# Fitting a nanobody to NADH-quinone oxidoreductase subunit C

How can a binder cover greasy side chains without stranding the charges and backbone groups between them? That is the problem at this site on NADH-quinone oxidoreductase subunit C from Bacillaceae, where helices and loops mix hydrophobic and polar residues. The binder is a 118-residue nanobody. All structures and outcomes here come from computation and interface scoring, with nothing measured experimentally.

Target sequence: MSEHLLNLVKETIQNQHGEEAVEEADMNFEKPFITIWSEHWTHSLAETLRDGDEFRFDFLSCLTGVDYEEHMEVVYNFYSFPHDQYLYLKVKTPRTSPSVISVQPLWKTANWHEREAYDLLGINFSGHPNLKRILLQDEWEGHPLRKDYVTDKKAMGLE

Starting nanobody: QVQLQESGGGLVQPGGSLRLSCAASGSTSGPDYMGWYRQVPGKERELVATILSTGTTIFADSARGRFTISRGNAKNTVYLQMNNLKPEDTAVYYCWSLRYDDDGEKTWGQGTQVTVSS

The predicted pose of the binder on its target:
């Protein structure tokens, strides 16, 4: 069942981007997850996951940015109502100038979540229609959820 | 439709303290994010503090170290404890909230006046 889906998604990615494009493919609590780098997360692949007959991931339940110090990730939780199937996709991006495509054109719920990750972590989402801060004010310096966010207790008024 | 009501503002001497409260109503669950902005007349609103869904707090430089922010157990109330108040803290303080949705629009309270006498 879900192991078949894992193999099919892995194969689809490899057919589009080469055998080395899949960094990790495994099962977590019987749900498939796949890890790729941002250079392989393309609009074409996203369209295939949303609209391909075998996939039909019409629902994005979660989009979260993560700072792992060595790199950053965007984690997508996909669900297909037609097929009753789940997919976790992890997209790695270099910590320097982190960027992934925006999936807002395909999953409109991504709009807010992409702006949140941009605001708090500084991950760029190429093609987002209005990528600007949503929680913090525009003139705010830096991205406070990054692990390298500079805190100067005297400059921050902690005394 | 979520509605926000601030309380706890008032007149205080420099060096004094105030505790602001904000209660959210009109929803079966609390907002995902809550926080505080302030506005001096004729100027744009500026962020004072926010508390994220994870409990992480973010403060403007002017507030850091003097203010603390917390949420109530039911997650529909936010508090701002303001210590060592200065005349430049005089402003209308607005509670805001945000829920996950496509438009990302903040909901704002009506404001509560804080005046730190010179």
């Amino acid at each position: 069942m879900s192991e078949h889906l894992l193999n099919l998604v892995k194969e689809t990615i490899q057919n589009q981007h080469g055998e080395e494009a899949v960094e990790e493919a495994d099962m977590n609590f019987e749900k498939p997850f796949i890890t790729i780098w941002s250079e392989h997360w393309t609009h074409s692949l996203a369209e295939t996951l949303r609209d391909g007959d075998e996939f039909r991931f019409d629902f994005l339940s979660c989009l979260t940015g993560v700072d792992y110090e060595e790199h950053m990730e965007v984690v997508y939780n996909f669900y297909s109502f037609p097929h009753d199937q789940y997919l976790y996709l992890k997209v790695k991006t270099p910590r320097t100038s982190p960027s992934v495509i925006s999936v807002q054109p395909l999953w409109k719920t991504a709009n807010w979540h992409e702006r949140e990750a941009y605001d708090l972590l500084g991950i760029n989402f190429s093609g987002h229609p209005n990528l600007k801060r949503i929680l913090l004010q525009d003139e705010w310096e830096g991205h406070p959820l990054r692990k390298d966010y500079v805190t100067d207790k005297k400059a921050m008024g902690l005394e | 439709q979520v509605q926000l009501q601030e309380s706890g503002g008032g007149l205080v001497q420099p060096g004094g303290s105030l505790r602001l409260s904000c209660a959210a109503s009109g929803s079966t669950s609390g907002p995902d994010y809550m926080g505080w902005y302030r506005q001096v007349p004729g100027k744009e609103r500026e962020l004072v503090a926010t508390i994220l869904s994870t409990g992480t707090t973010i403060f403007a430089d002017s507030a850091r170290g003097r203010f603390t922010i917390s949420r109530g157990n039911a997650k529909n109330t936010v508090y701002l404890q303001m210590n060592n108040l200065k005349p430049e803290d005089t402003a209308v303080y607005y509670c805001w909230s945000l829920r996950y949705d496509d438009d990302g629009e903040k909901t704002w309270g009506q404001g509560t006046q804080v005046t730190v006498s010179s």

Numbering runs sequentially along each chain, without an antibody scheme. Residues belong to the nanobody unless marked as the target's. Each mutant is compared with the parent sequence, the best design so far, and its swaps carry forward only if it ranks better.

## Y33H

Y33 in CDR1 lies against target W112, E116 and L135 and hydrogen-bonds to that glutamate. How does a smaller ring fare?

Prediction: It ranks better, and H33 is kept. Histidine preserves the hydrogen bond and the contact with target L135, while Y100 now touches and bonds to target E116. The smaller ring may make room for it.

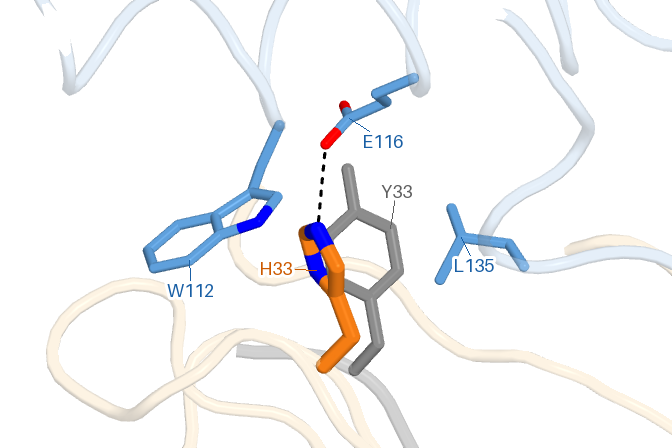
Y33H beside target W112, E116 and L135, with the old side chain gray, the new one orange and target residues blue. The close-ups each come from a single predicted structure, whose polar contacts are dashed; the description keeps to bonds found in a majority of the models.

## T56K + I58S

In CDR2, T56 grazes target L145, and I58 rests on target L136, W140 and P144. What follows when both become more polar?

Prediction: The mutant scores far below the parent sequence, with no reliable binding pose. Losing hydrophobic cover at 58 is a plausible cause, though the lysine may contribute.

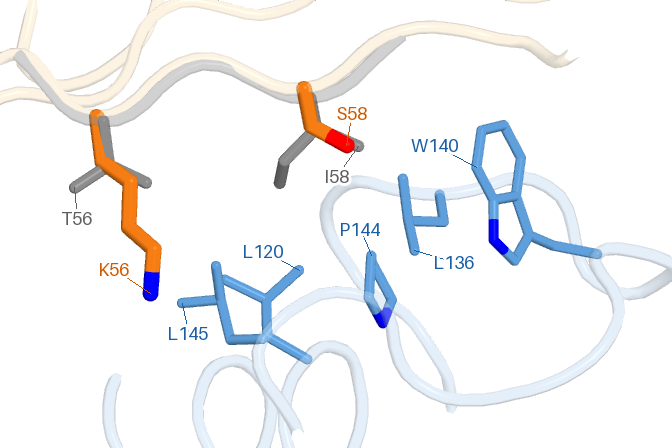
T56K + I58S laid onto the earlier pose, near target L136, W140, P144 and L145.

## K106I

K106 in CDR3 hydrogen-bonds to the backbone of target I134. What does a branched hydrocarbon do here?

Prediction: The modelled interaction gets much weaker, and the nanobody cannot be placed confidently. Isoleucine's side chain cannot donate a hydrogen bond, so an anchor is probably lost.

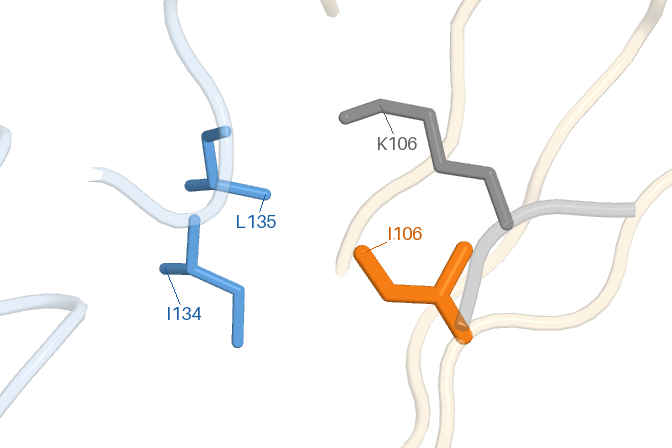
K106I beside target I134 and L135.

## I58L + L98P + Y100E + D103S

I58 meets target L136, W140 and P144, and L98 meets target I134. Y100 covers target W112 and H113 and bonds to target E116, while D103 skims target W112. How do these swaps rank together?

Prediction: They rank far worse, and no dependable pose emerges. Proline may distort CDR3 and E100 may repel target E116, but their effects cannot be separated.

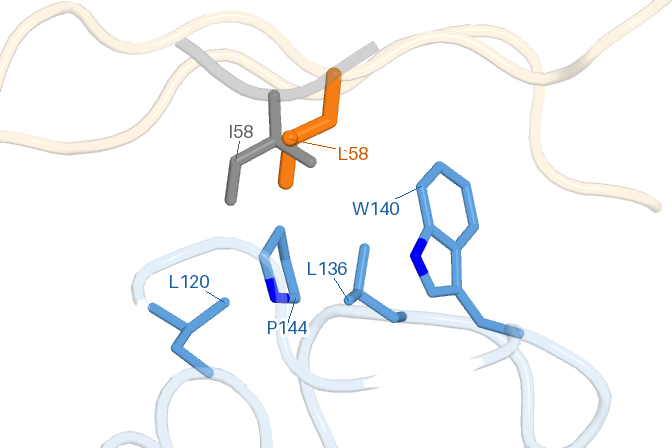
I58L near target L120, L136, W140 and P144.

## Y100I + G104D

Y100 spans target W112, H113 and E116, bonding to the last, and G104 brushes target W112 and I134. What comes of isoleucine and aspartate?

Prediction: The pair is inferior by the score. I100 reaches only target W112, and D104 makes no lasting contact. Reduced coverage of the helix is a likely reason.

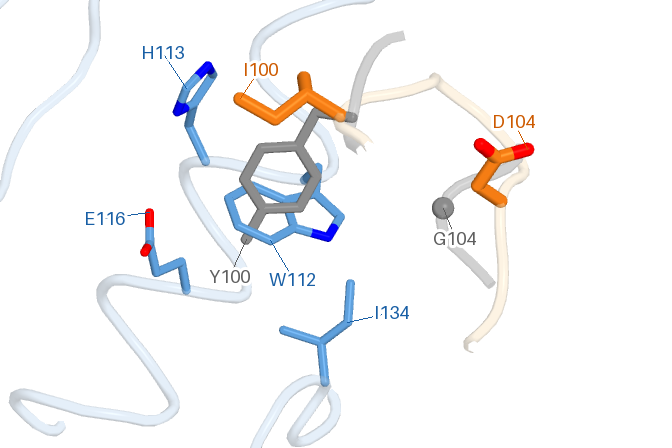
Y100I + G104D with target W112, H113, E116 and I134.

## H33Y + K106R

H33 bonds to target E116 and touches target L135, while K106 bonds to the backbone of target I134. What if tyrosine returns alongside arginine?

Prediction: This mutant ranks worse. R106 bonds to the backbone of target I134 and L135, but Y100 loses its hold on target E116. That reverses the gain seen with Y33H, so arginine need not be at fault.

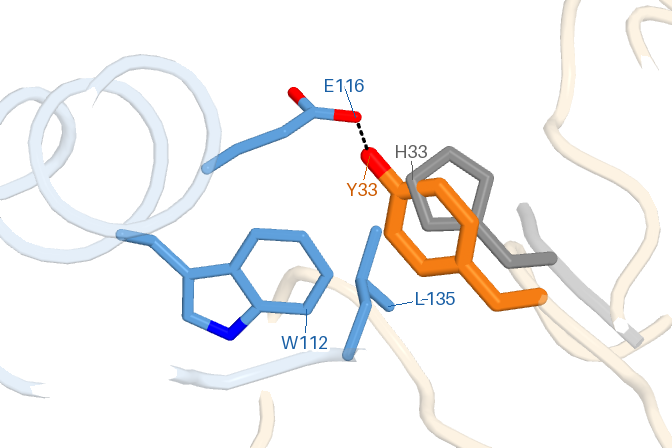
H33Y beside target W112, E116 and L135.

## H33D + D102M

H33 pairs with target E116 and leans on target L135, whereas D102 only grazes target W112. How do aspartate and methionine compare?

Prediction: The swaps are computed to be unfavorable. D33 puts a negative charge near target E116 in place of the hydrogen bond. M102 stays peripheral, making repulsion the likelier explanation.

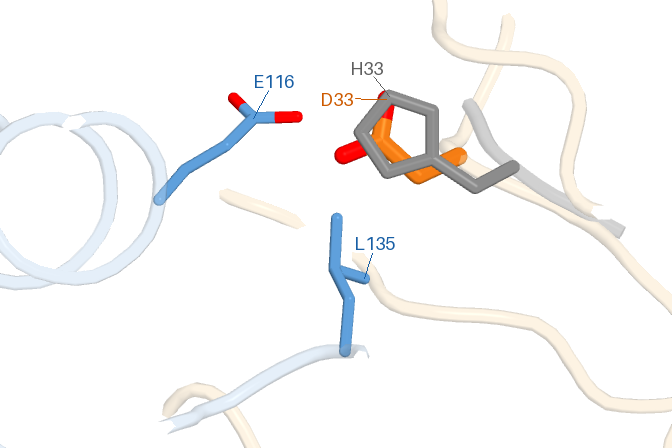
H33D beside target E116 and L135.

## Y100M + D102G

Y100 lies across target W112, H113 and E116, with a hydrogen bond to the glutamate, and D102 skims target W112. What happens with more flexible residues?

Prediction: The mutant scores above the parent sequence and replaces it. M100 covers the same residues, giving up the bond to target E116 but making a backbone hydrogen bond with target W112. G102 hardly engages the target. Methionine may fit the helix better, or glycine may ease the loop.

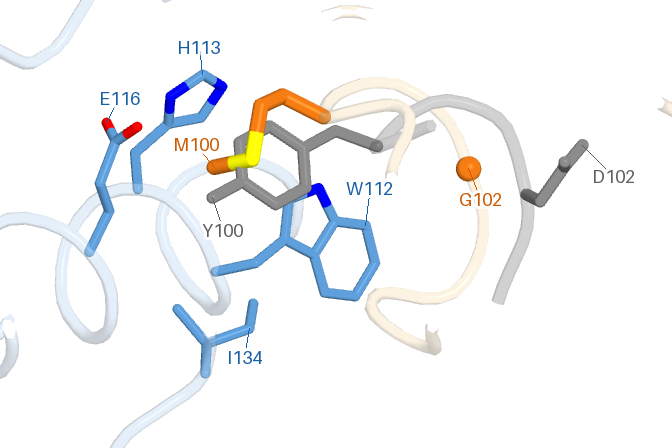
Y100M + D102G with target W112, H113, E116 and I134.

## H33Y + T54S + M100W + G102D

H33 contacts target E116 and L135, and M100 spans target W112, H113 and E116. G102 brushes target W112, and T54 in CDR2 has no regular partner. Where does this bulkier combination rank?

Prediction: It ranks far worse. Y33 still bonds to target E116, but W100 no longer touches it, and framework R45 and L47 lose contacts with target Q137. The large rings may shift the whole nanobody.

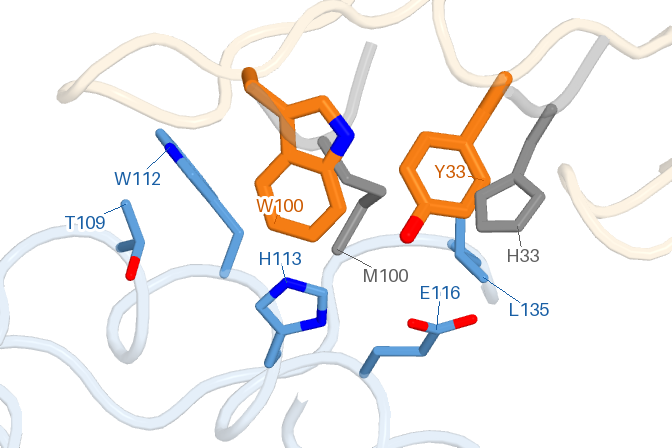
H33Y + M100W near target W112, H113, E116 and L135.

## D103N + G104S

In CDR3, D103 lightly touches target W112, and G104 skirts target W112, R115 and I134. What do these modest swaps do?

Prediction: The modelled interaction gets weaker. N103 has no stable contact, and S104 keeps glycine's glancing ones. The contacts do not clearly explain the decline.

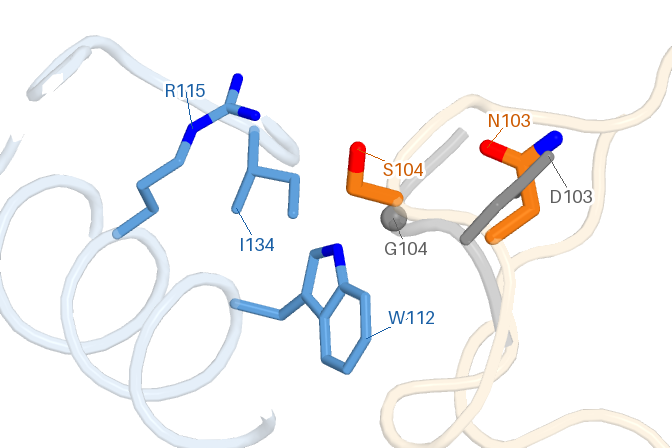
D103N + G104S with target W112, R115 and I134.

## H33Y + T54S + M100H + G102S

H33 meets target E116 and L135, M100 covers target W112, H113 and E116, G102 grazes target W112, and T54 lacks a steady partner. How does this set, with histidine at 100, fare?

Prediction: It is far inferior by the score. H100 holds only target W112, contacts with target Q137 thin out, and K106 loses a bond to the backbone of target L135. Poorer helix coverage and the return of Y33 may both contribute.

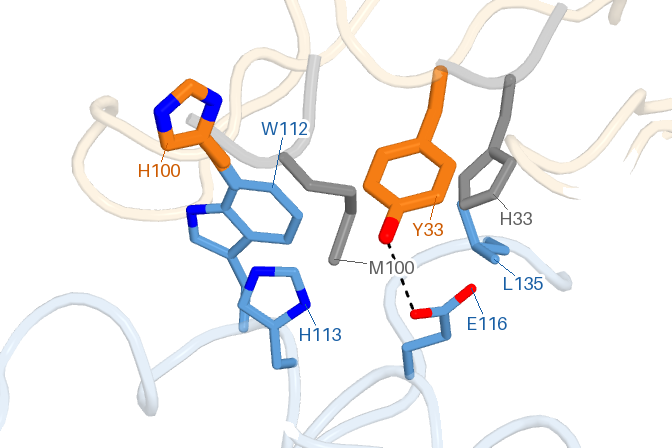
H33Y + M100H beside target W112, H113, E116 and L135.

## T28I + G30P + F59Y + G104I

T28 and G30 in CDR1 make no lasting target contact. F59 in CDR2 skims target W140, and G104 skims target W112, R115 and I134. What comes of changing these outlying positions?

Prediction: The modelled interaction gets stronger, and all four swaps join the parent sequence. None of the new residues makes a firm contact. Instead, L98 and E105 settle against target W112, and E105 forms a salt bridge with target R115. I104 may reposition its neighbor, but no mutant isolates that swap.

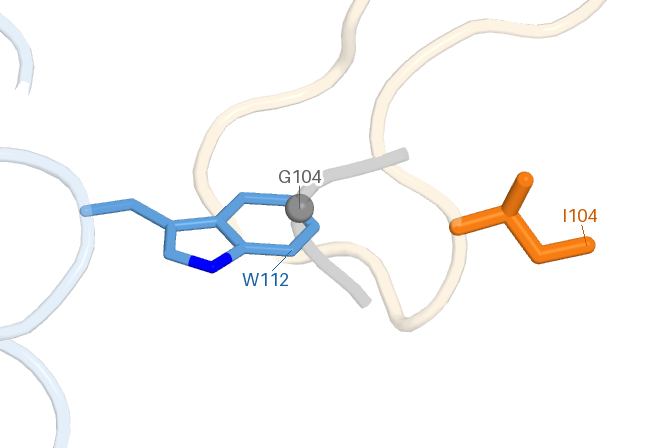
G104I near target W112, with the old binder laid onto the new pose.

## M100L + K106W

M100 rests on target W112, H113 and E116, and K106 bonds to the backbone of target I134 and L135. How do leucine and tryptophan serve?

Prediction: They score far below the parent sequence. L100 only brushes the helix, and W106 lies against target L135 without the backbone bonds. L98 and E105 also lose packing, suggesting that CDR3 loosens broadly.

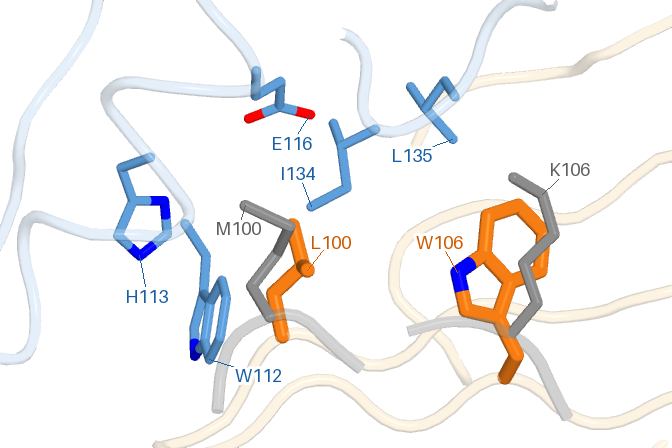
M100L + K106W with target W112, H113, E116, I134 and L135.

## E105Q

E105 leans on target W112 and forms a salt bridge with target R115. What is the effect of a neutral amide of similar size?

Prediction: The swap is computed to be strongly unfavorable. Q105 has no persistent contact, L98 leaves target W112, and K106 loses its bond to target L135. Since the shape hardly changes, the charge pair probably steadies this stretch of CDR3.

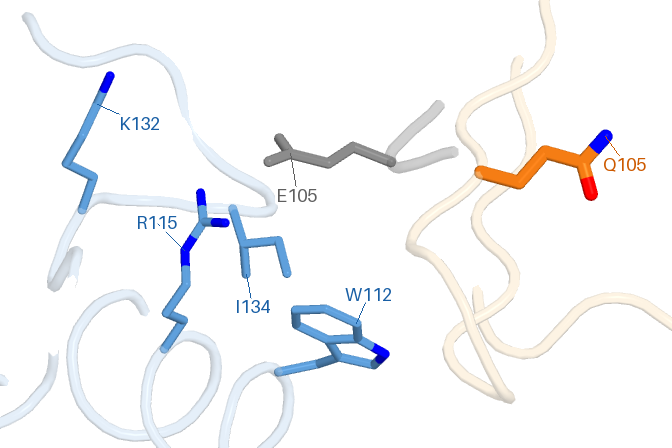
E105Q near target W112, R115, K132 and I134.

## M100S + I104L

M100 spans target W112, H113 and E116, while I104 just reaches target W112. What follows from shortening one and moving the other's branch?

Prediction: The mutant ranks far worse. S100 touches only target W112. L104 gains a backbone hydrogen bond with target R115, but E105 loses its salt bridge and packing. New contacts elsewhere apparently cannot repay these losses.

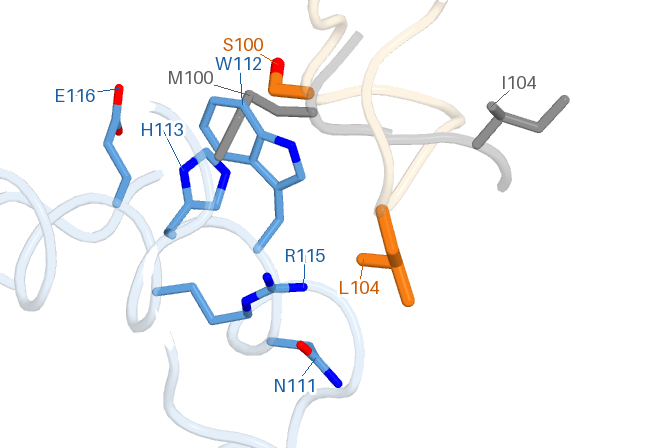
M100S + I104L with target W112, H113, R115 and E116.

## L52F + I58L + Y59R + R99V

I58 sits on target W140 and P144. The other contacts are faint: L52 with target L120, L135 and L145, Y59 with target W140, and R99 with target W112. How does this reworking, mostly of CDR2, score?

Prediction: It scores far below the parent sequence, and its placement is uncertain. CDR2 may no longer fit the hydrophobic patch, but no single swap can be blamed.

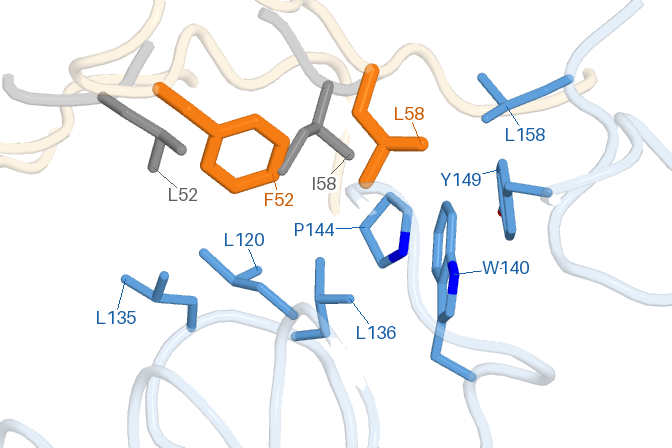
L52F + I58L near target L120, L135, W140 and P144.

## M100F + D103L

M100 lies along target W112, H113 and E116, and D103 grazes target W112. What do phenylalanine and leucine bring?

Prediction: The modelled interaction gets much weaker. F100 touches target W112 and H113 but misses target E116, L103 finds no steady partner, and Y37, L98 and E105 each lose packing. A rigid ring may follow this surface less closely than methionine, though D103L could also matter.

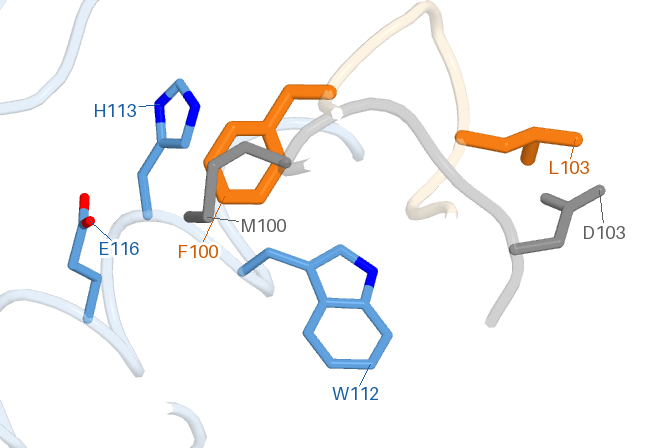
M100F + D103L beside target W112, H113 and E116.

## K106Y

K106 donates hydrogen bonds to the backbone of target I134 and L135. How does an aromatic donor compare?

Prediction: Tyrosine is inferior by the score. It touches and bonds to target I134 but loses the bond to target L135, and L98 and E105 lose packing. Farther away, D61 gains a salt bridge with target K153, although the like-charged R64 also comes close. A slender donor probably suits this backbone better.

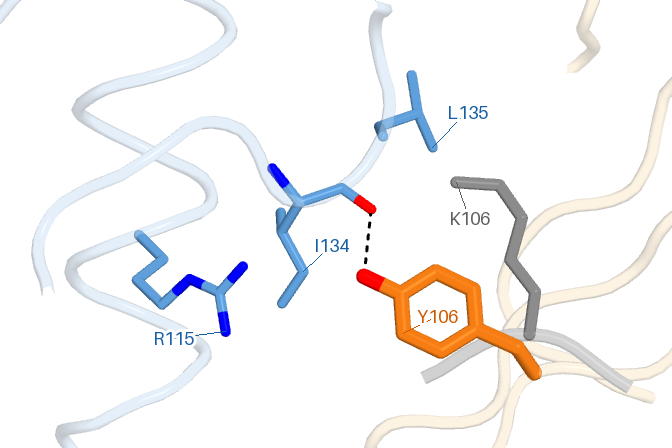
K106Y with target R115, I134 and L135.

## The resulting nanobody

The best design carries T28I + G30P + Y33H + F59Y + Y100M + D102G + G104I. It ranks far better than the start, and its interface is predicted with confidence.

Final sequence: QVQLQESGGGLVQPGGSLRLSCAASGSISPPDHMGWYRQVPGKERELVATILSTGTTIYADSARGRFTISRGNAKNTVYLQMNNLKPEDTAVYYCWSLRMDGDIEKTWGQGTQVTVSS

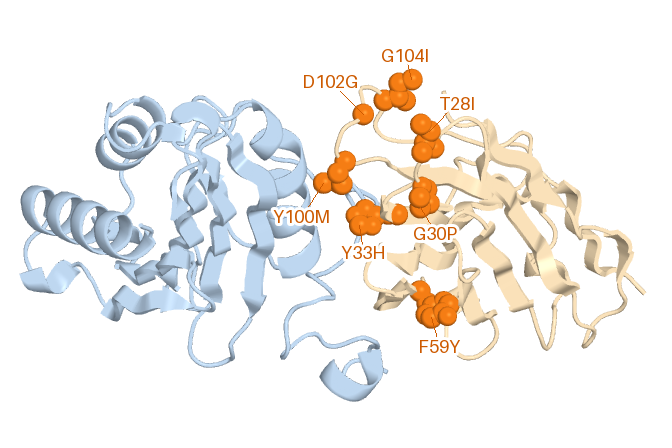
The whole final complex, with the target pale blue, the nanobody pale orange and side chains that differ from the start as orange spheres.

## What this target wants

Against the target's helix, the predictions favor a compact hydrogen-bonding residue at 33, histidine, facing target E116. They favor flexible methionine at 100 across target W112, H113 and E116, although every swap at 100 comes with others. Single swaps support a negative charge at 105 for target R115 and a slender donor, lysine, at 106 for the backbone of target I134 and L135.

Over the target's loops, the favored design keeps hydrophobic cover: I58 on target W140 and P144, L47 and A60 on target W140, and W96 and L98 on target L135. Framework Y37, R45 and L47 hold target Q137.

The predictions argue against an acid or tyrosine at 33, neutralizing 105, and hydrocarbon or aromatic side chains at 106. They also disfavor combinations that replace I58 or pull position 100 away from target E116. Outlying swaps are best judged by whether the main contacts tighten or slip.